The target is a type II toxin-antitoxin system VapC family toxin from Cyanophyceae, possibly a single domain of it: MIVILDSGILALLVTPISEELSEDEKLLMEVSQCTEWFYRLLSKDAYVIVSDICDYEVRREFVRIKSKSVQELDKLRKLIEFKEVSFAVLEKAAELWAEARYISQPNKIKENIDRDCILTAQWY

The starting binder is an antibody Fv, with these heavy and light chains: VH: EVQLVESGGGLVQPGGSLRLSCAASGFTIKKLYIHWVRQAPGKGLEWVASIRVLQGKISYADSVKGRFTISADTSKNTAYLQMNSLRAEDTAVYYCARNNGEFPLLPYYLASYWGQGTLVTVSS VL: DIQMTQSPSSLSASVGDRVTITCRASQSIYNLLAWYQQKPGKAPKLLIYSADDLQSGVPSRFSGSRSGTDFTLTISSLQPEDFATYYCQQYLTSSGTFGQGTKVEIK

This is the structural model for those sequences.
């Protein structure tokens, strides 16, 4: 079984929250559910992979605020496979980006169109 | 200061019942995994049961399913192990333990803090 | 169920010796393995987590390593206070399975 993580899941897995000290029970519940789901995947020997663009998206905020979550992201890179964004992926992403601009409505700029094209090229 | 204090151990006849308590101080048990681990005289450690009140998660070892019930009273900050239909092989020191409770993700189920244990002897 | 096979069951060593204890998991547990020390009449004490991360306050003569599903605890120079029983535990699941233990006797 192959499971591809996105930036949202990756961020939850490295969320700097203390089970002991946190008063935000809603967030703690969300992080806990995601963490237990992840452990269940590992226990079933799932092939868990994530794009390096997702690492970058999560990492840049942690670097900006000097969060210790950068260290936990580094530990995850040793636990599951992070796929680099190769030239072939970027070449394909450029084609998808160009095609998407002909399809998209011109009065709204889609957020993260570059990211979406890279992810599509990497996994397709 | 994190403390876990087990109580309620003693001598009981086969087929009897006993309730163990794990009184917690220095932290709130609702948000953490609490584990019961037992050790028969001269033997190794055996996981028995786990609870996390926040998510309503409970699990048991196959050797105790249907006979033991783990529970918690968050108002008393205490976990319990109700042991019914006791057998000679249930004779052990019973420890309660909790997980780390701090970031990061990877030691999520780790038994980081342990109580002193309480002895249960099942003998005719 | 994840089985943890620990060896040896016991060993004797002299002060200053290098001691090696091993555990094998019946399936991949990644690096989600802990080592505990237990002295008679006491609760287990966490030494190492994540296969090779030393718990705060544990002497640097203790180290851990992983090769696939094989895990090793090493005491580089055995001290008199290190005679104890050592256990490995997988914590990939909440049902955390232990190895059967290794008794280290100092002679």
């Amino acid at each position: 079984m192959i499971v591809i993580l996105d930036s949202g899941i990756l961020a939850l897995l490295v969320t700097p929250i203390s089970e002991e000290l946190s008063e935000d029970e809603k967030l703690l519940m969300e992080v806990s559910q995601c963490t237990e789901w992840f452990y269940r995947l590992l226990s079933k020997d799932a092939y868990v992979i994530v794009s390096d663009i997702c690492d970058y998206e999560v990492r840049r905020e942690f670097v900006r605020i000097k969060s210790k979550s950068v260290q936990e992201l580094d530990k995850l890179r040793k636990l599951i496979e992070f796929k680099e964004v190769s030239f072939a992926v970027l070449e394909k992403a450029a084609e998808l980006w160009a095609e998407a601009r002909y399809i998209s409505q011109p009065n709204k700029i889609k957020e993260n169109i570059d990211r979406d094209c890279i992810l599509t090229a990497q996994w397709y | 200061e994190v403390q876990l204090v087990e109580s309620g151990g003693g001598l009981v006849q086969p087929g009897g019942s006993l309730r163990l308590s794990c009184a917690a101080s220095g932290f709130t048990i609702k948000k953490l995994y609490i584990h019961w681990v037992r050790q028969a005289p001269g033997k190794g450690l055996e996981w028995v049961a786990s609870i996390r009140v926040l998510q309503g998660k409970i699990s048991y070892a196959d050797s105790v399913k249907g006979r033991f019930t783990i529970s918690a009273d968050t108002s008393k900050n205490t976990a319990y192990l109700q042991m019914n239909s006791l057998r000679a092989e249930d004779t052990a020191v019973y420890y309660c333990a909790r997980n780390n409770g701090e970031f990061p993700l990877l030691p999520y189920y780790l038994a980081s803090y342990w109580g002193q244990g309480t002895l249960v002897t099942v003998s005719s | 169920d994840i089985q943890m096979t620990q060896s040896p069951s016991s060993l004797s060593a002299s002060v200053g010796d290098r001691v090696t204890i091993t555990c094998r998991a019946s399936q991949s547990i990644y690096n989600l393995l802990a080592w505990y020390q237990q002295k008679p009449g006491k609760a287990p004490k966490l030494l190492i987590y994540s296969a090779d991360d030393l718990q705060s306050g544990v002497p640097s003569r203790f180290s851990g390593s992983r090769s696939g599903t094989d895990f090793t605890l090493t005491i580089s120079s055995l001290q008199p206070e290190d005679f104890a029983t050592y256990y490995c535990q997988q914590y990939l699941t909440s049902s955390g399975t232990f190895g059967q233990g290794t008794k280290v006797e100092i002679k």

The site is largely helical. Leu13, Phe38, Tyr39, Leu42 and Leu79 offer hydrophobic surface, Glu36 sits on the same helix as Tyr39, and a nearby loop carries the acidic Glu19 and Glu20. Numbering is sequential along each chain. Binder residues are marked heavy or light, and all others belong to the target. Every structure and outcome here is computed, with nothing measured in a lab.

We begin in CDR-H3, with heavy p.Leu105Gly and p.Leu106Lys. Their predicted effect on binding is negative. Heavy Leu105 rests against Leu13 and Phe38, heavy Leu106 against Lys75, and both hydrogen-bond to Tyr39 through their backbones. Neither replacement keeps a steady contact. Glycine has no side chain to bury and lysine brings a charge near Lys75, so either could be responsible.

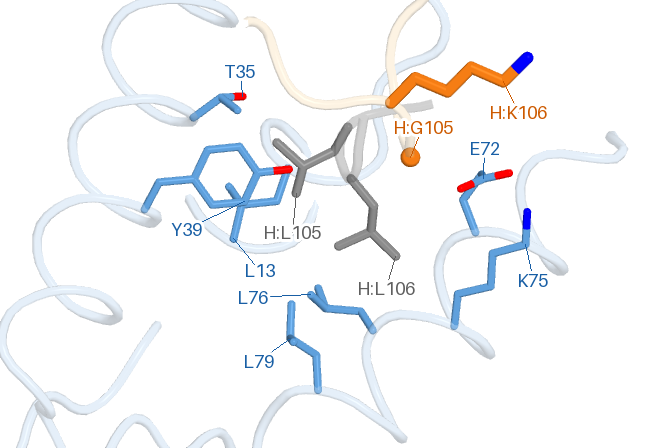
Heavy p.Leu105Gly and p.Leu106Lys near Leu13, Tyr39 and Lys75, with old side chains gray, new ones orange and target residues blue. Only one of the repeated predictions is pictured each time, with dashes for its possible hydrogen bonds; the description keeps to bonds found in a majority of the models.

Should heavy p.Lys31Tyr and p.Glu102Ile be made instead, recognition of the target is expected to stay about the same. In CDR-H1, the tyrosine trades the lysine's contacts with Glu19 and Ser22 for a hydrogen bond to Glu25. The isoleucine removes a negative charge near Glu20, but salt bridges to Glu19 and Glu20 disappear elsewhere. Gains and losses may cancel.

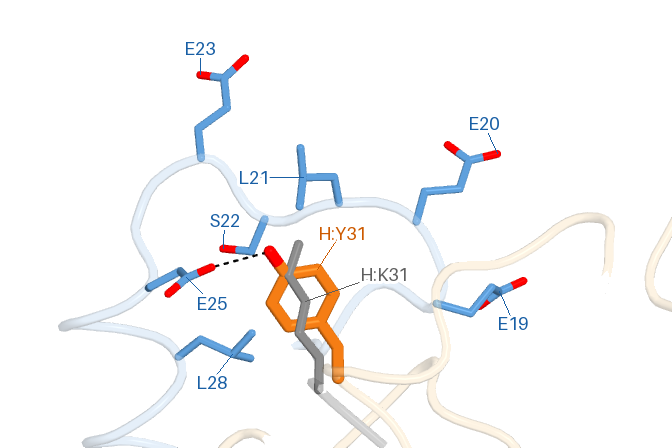
Heavy p.Lys31Tyr beside Glu19, Ser22, Glu25 and Leu28.

Against the running best, still our starting design, heavy p.Gly101Asn with light p.Ser28Thr likely ties on binding. Heavy Gly101 makes a backbone hydrogen bond with Glu19, whereas asparagine only grazes Ile17. In CDR-L1, the threonine settles more firmly against Asp45 than serine does.

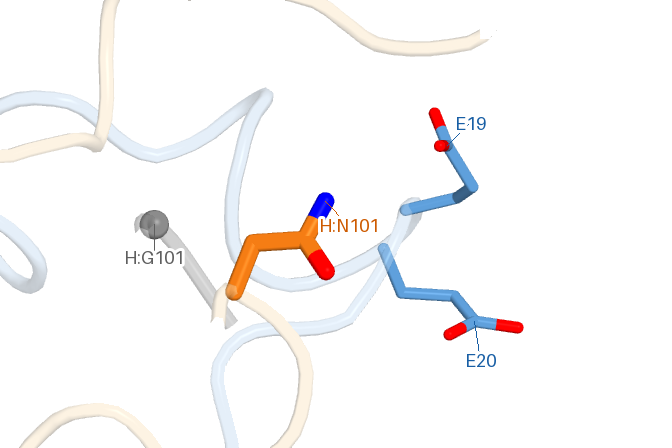
Heavy p.Gly101Asn beside Glu19 and Glu20.

The next candidate, heavy p.Phe27Tyr with light p.Ser28Ile, appears in the model to leave binding essentially unchanged. The phenylalanine's contact with Glu20 goes, as does the serine's faint touch on Asp45, and neither newcomer finds a lasting partner. Both positions seem peripheral.

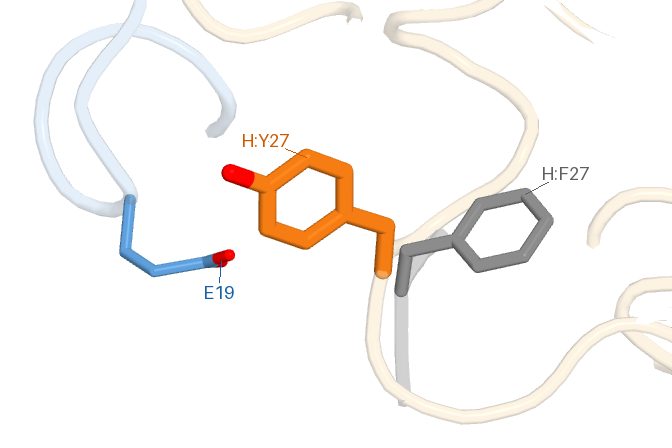
Heavy p.Phe27Tyr near Glu19, with the old binder laid onto the new pose.

Applied to this binder, heavy p.Tyr33Ser and p.Arg52Leu are predicted to be roughly neutral for binding. The serine loses the tyrosine's hydrogen bond to Glu36. In CDR-H2, the leucine gives up a salt bridge to Glu19 and a hydrogen bond to Ser32, and leans on Glu36 instead. Perhaps these polar bonds are worth little more than the bonds to water they replace.

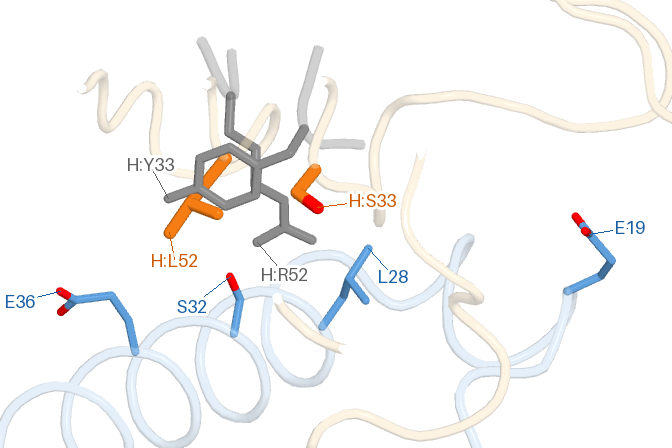
Heavy p.Tyr33Ser and p.Arg52Leu near Glu19, Ser32 and Glu36.

Now consider light p.Tyr30Phe and p.Asp53Glu. Their computed effect on binding is about neutral. Phenylalanine keeps the packing against Leu42 and Leu79 but lacks the hydroxyl that bonds to the Leu42 backbone. In CDR-L2, the aspartate only brushes Lys75, while the longer glutamate forms a salt bridge with Lys78. None of these tying candidates is carried forward.

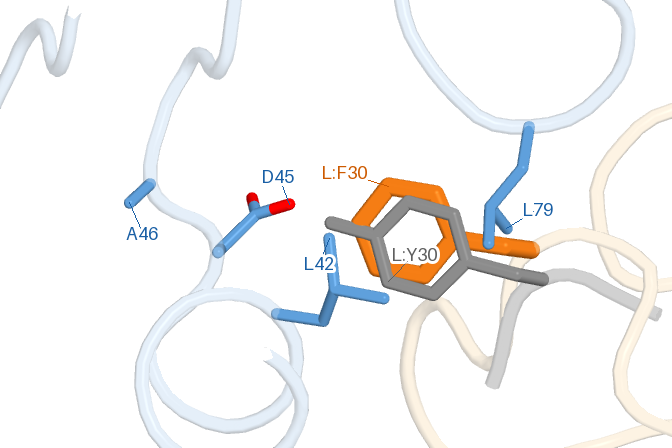
Light p.Tyr30Phe beside Leu42 and Leu79.

Should heavy p.Tyr108Trp and light p.Leu92Tyr be made, recognition is predicted to deteriorate sharply. Heavy Tyr108 lies along Ser32, Thr35, Glu36 and Tyr39, hydrogen-bonding to Glu36. Tryptophan loses that bond and the Ser32 contact, and neighboring heavy Tyr109 leaves Tyr39. The new CDR-L3 tyrosine keeps the leucine's packing on Leu42 and Ser43 and adds bonds to their backbones. The contacts cast suspicion on the tryptophan, though either larger ring could crowd this helix.

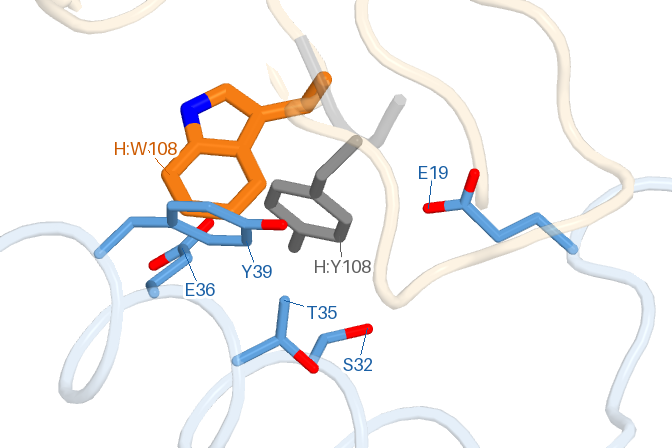
Heavy p.Tyr108Trp against Ser32, Thr35, Glu36 and Tyr39.

Against the running best, heavy p.Leu105Phe with light p.Leu92Pro likely loses on binding. The phenylalanine keeps none of the leucine's contacts with Leu13, Phe38 and Tyr39, which suggests that the ring does not fit there. The proline retains Ser43 but loses Leu42, so both substitutions give up hydrophobic packing.

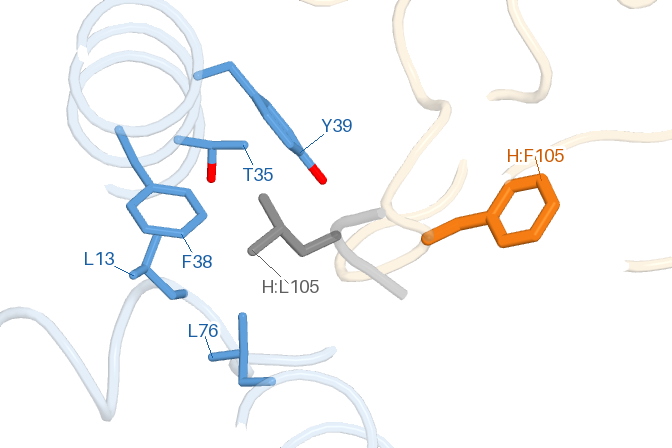
Heavy p.Leu105Phe near Leu13, Phe38 and Tyr39.

Heavy p.Gln55Leu with heavy p.Phe103Tyr appears, by prediction, to improve binding. In CDR-H2, the glutamine touches Met29 and Ser32 and hydrogen-bonds to Glu36. Leucine gives up that bond but lies along Met29, Ser32, Gln33 and Glu36, plausibly a better nonpolar cover for this helix face. The tyrosine keeps Pro16 and Glu72 while losing Val14, Thr15 and Ser69, so its contacts offer no evident reason for a gain. We cannot divide the credit, and both substitutions enter the running best.

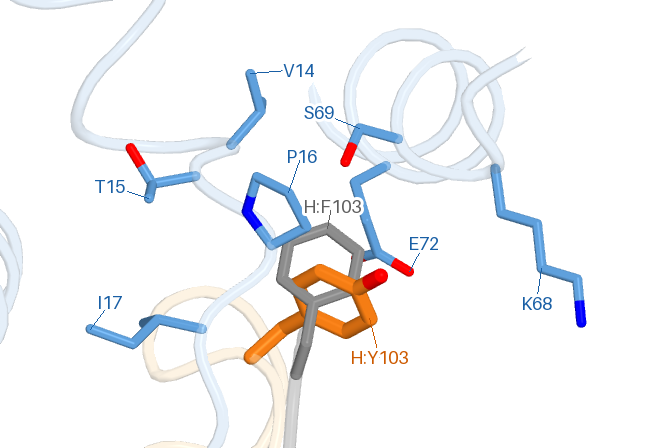
Heavy p.Phe103Tyr near Val14, Thr15, Pro16, Ser69 and Glu72.

Applied to this new design, heavy p.Leu106Phe and light p.Leu32Phe are predicted to be beneficial for binding. The heavy phenylalanine preserves the backbone bond to Tyr39 and extends its packing from Lys75 to Glu72 and Leu76. The light one, in CDR-L1, reaches beyond Tyr39 to Leu42 and Leu79. Light Tyr30 loses its hydrogen bond to Leu42, but fuller coverage of this hydrophobic surface may outweigh that. Both are kept, and the following candidates build on this running best.

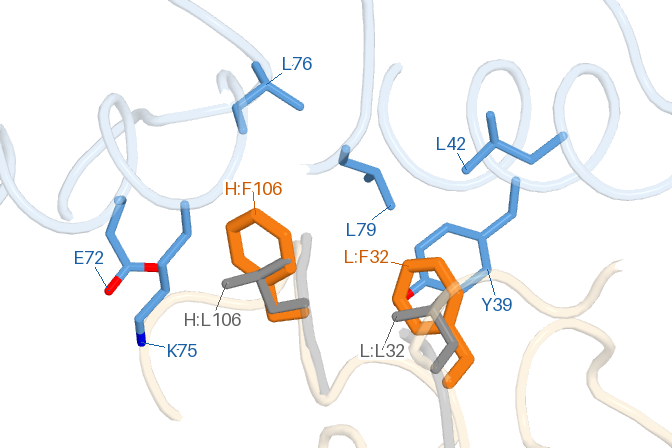
Heavy p.Leu106Phe and light p.Leu32Phe around Tyr39, Leu42, Lys75, Leu76 and Leu79.

Next come heavy p.Tyr108Phe and light p.Asp53Glu. Their predicted effect on binding is negative. The phenylalanine loses the tyrosine's hydrogen bond to Glu36 and its contact with Tyr39. The glutamate, where aspartate has no stable partner, forms a salt bridge with Lys75, while heavy Phe106 loses its packing there. Since this glutamate was part of an earlier tie, the missing hydroxyl is the likelier cause, though it is not isolated.

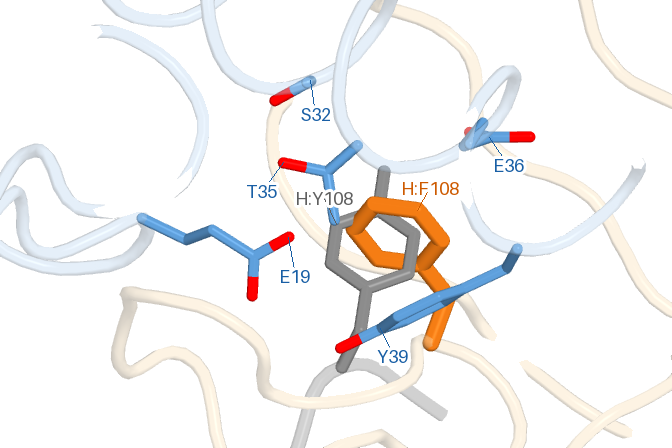
Heavy p.Tyr108Phe near Ser32, Thr35, Glu36 and Tyr39.

Should heavy p.Leu55Ile and light p.Thr93Met be made, recognition is expected to deteriorate. Isoleucine keeps the leucine's contact with Glu36 but loses Met29 and Ser32, perhaps because it branches closer to the backbone. In CDR-L3, methionine rests on Ser43, which threonine only skims, yet heavy Phe106 comes away from Lys75 and Leu76.

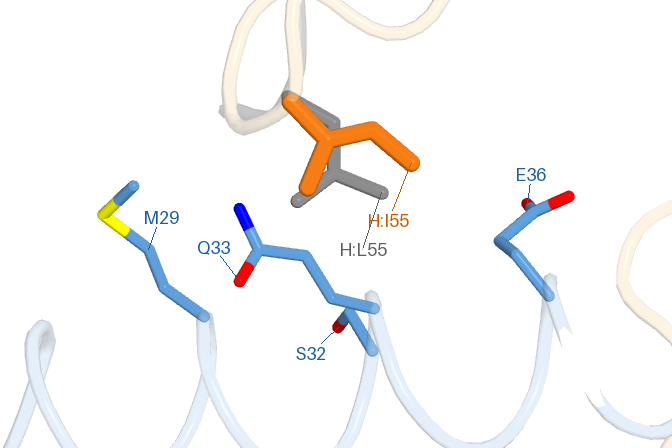
Heavy p.Leu55Ile near Met29, Ser32, Gln33 and Glu36.

Against the running best, heavy p.Lys31Pro with light p.Tyr30Arg likely loses on binding. Proline drops the lysine's hydrogen bond to the Ser22 backbone and only grazes Leu28, and salt bridges to Glu19 and Glu20 vanish elsewhere. Arginine keeps the tyrosine's contacts with Leu42 and Leu79 and bonds to the Ala46 backbone. Those salt bridges also vanished in an earlier tie, so the cost may lie in proline constraining CDR-H1, or in a charge beside hydrophobic surface.

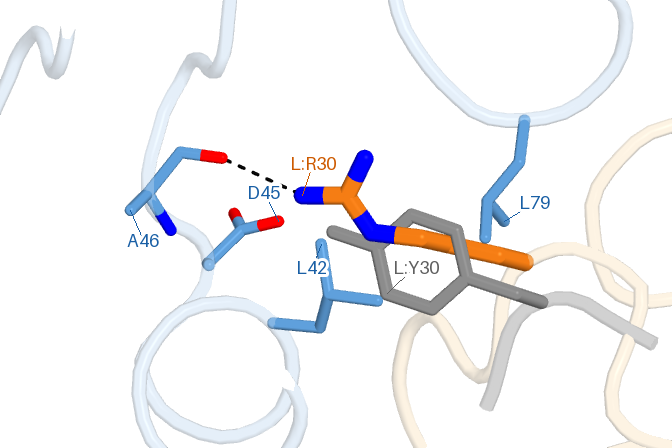
Light p.Tyr30Arg beside Leu42, Ala46 and Leu79.

Heavy p.Leu105Ile with heavy p.Tyr108Phe appears in the model to impair binding. The isoleucine leaves Leu13, Phe38 and the bond to Tyr39, and merely brushes Glu72 and Lys75. The phenylalanine keeps the tyrosine's packing but again lacks its bond to Glu36. Either loss could account for the outcome.

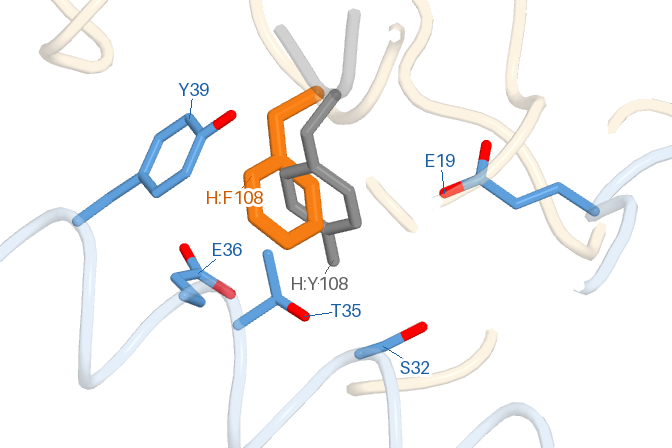
Heavy p.Tyr108Phe near Thr35, Glu36 and Tyr39, with the old binder laid onto the new pose.

The best design overall carries heavy p.Gln55Leu, p.Phe103Tyr and p.Leu106Phe, together with light p.Leu32Phe. It is predicted to bind better than the start, with a confidently modelled interface: VH: EVQLVESGGGLVQPGGSLRLSCAASGFTIKKLYIHWVRQAPGKGLEWVASIRVLLGKISYADSVKGRFTISADTSKNTAYLQMNSLRAEDTAVYYCARNNGEYPLFPYYLASYWGQGTLVTVSS VL: DIQMTQSPSSLSASVGDRVTITCRASQSIYNFLAWYQQKPGKAPKLLIYSADDLQSGVPSRFSGSRSGTDFTLTISSLQPEDFATYYCQQYLTSSGTFGQGTKVEIK

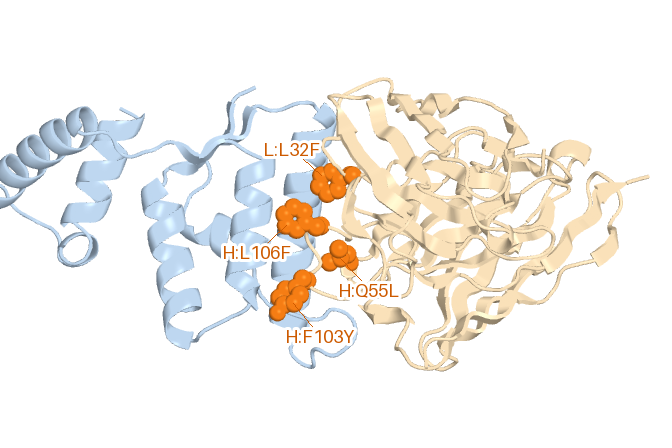
The whole final complex, with the target pale blue, the binder pale orange and side chains that differ from the start as orange spheres.

So what does this target want? The predictions favor close hydrophobic packing around Tyr39, anchored by CDR-H3. They favor leucine at heavy 105, fitted against Leu13 and Phe38, and tyrosine at heavy 108, with its hydroxyl on Glu36. Every candidate that changes either fares worse, although always with a second substitution. Phenylalanines at heavy 106 and light 32 are favored together, covering Leu76, Leu42 and Leu79. So is leucine at heavy 55, over Met29 and Ser32, paired with tyrosine at heavy 103. An aromatic ring at light 30 and leucine at light 92 complete the packing on Leu42.

The predictions argue against isoleucine in place of leucine at heavy 55 or 105, and against shrinking or enlarging heavy 105. Caution also applies to the prolines tried, and to positive charge at heavy 106 or light 30. Polar contacts with the Glu19 loop seem more negotiable, and candidates that add a salt bridge from light 53 show no predicted gain.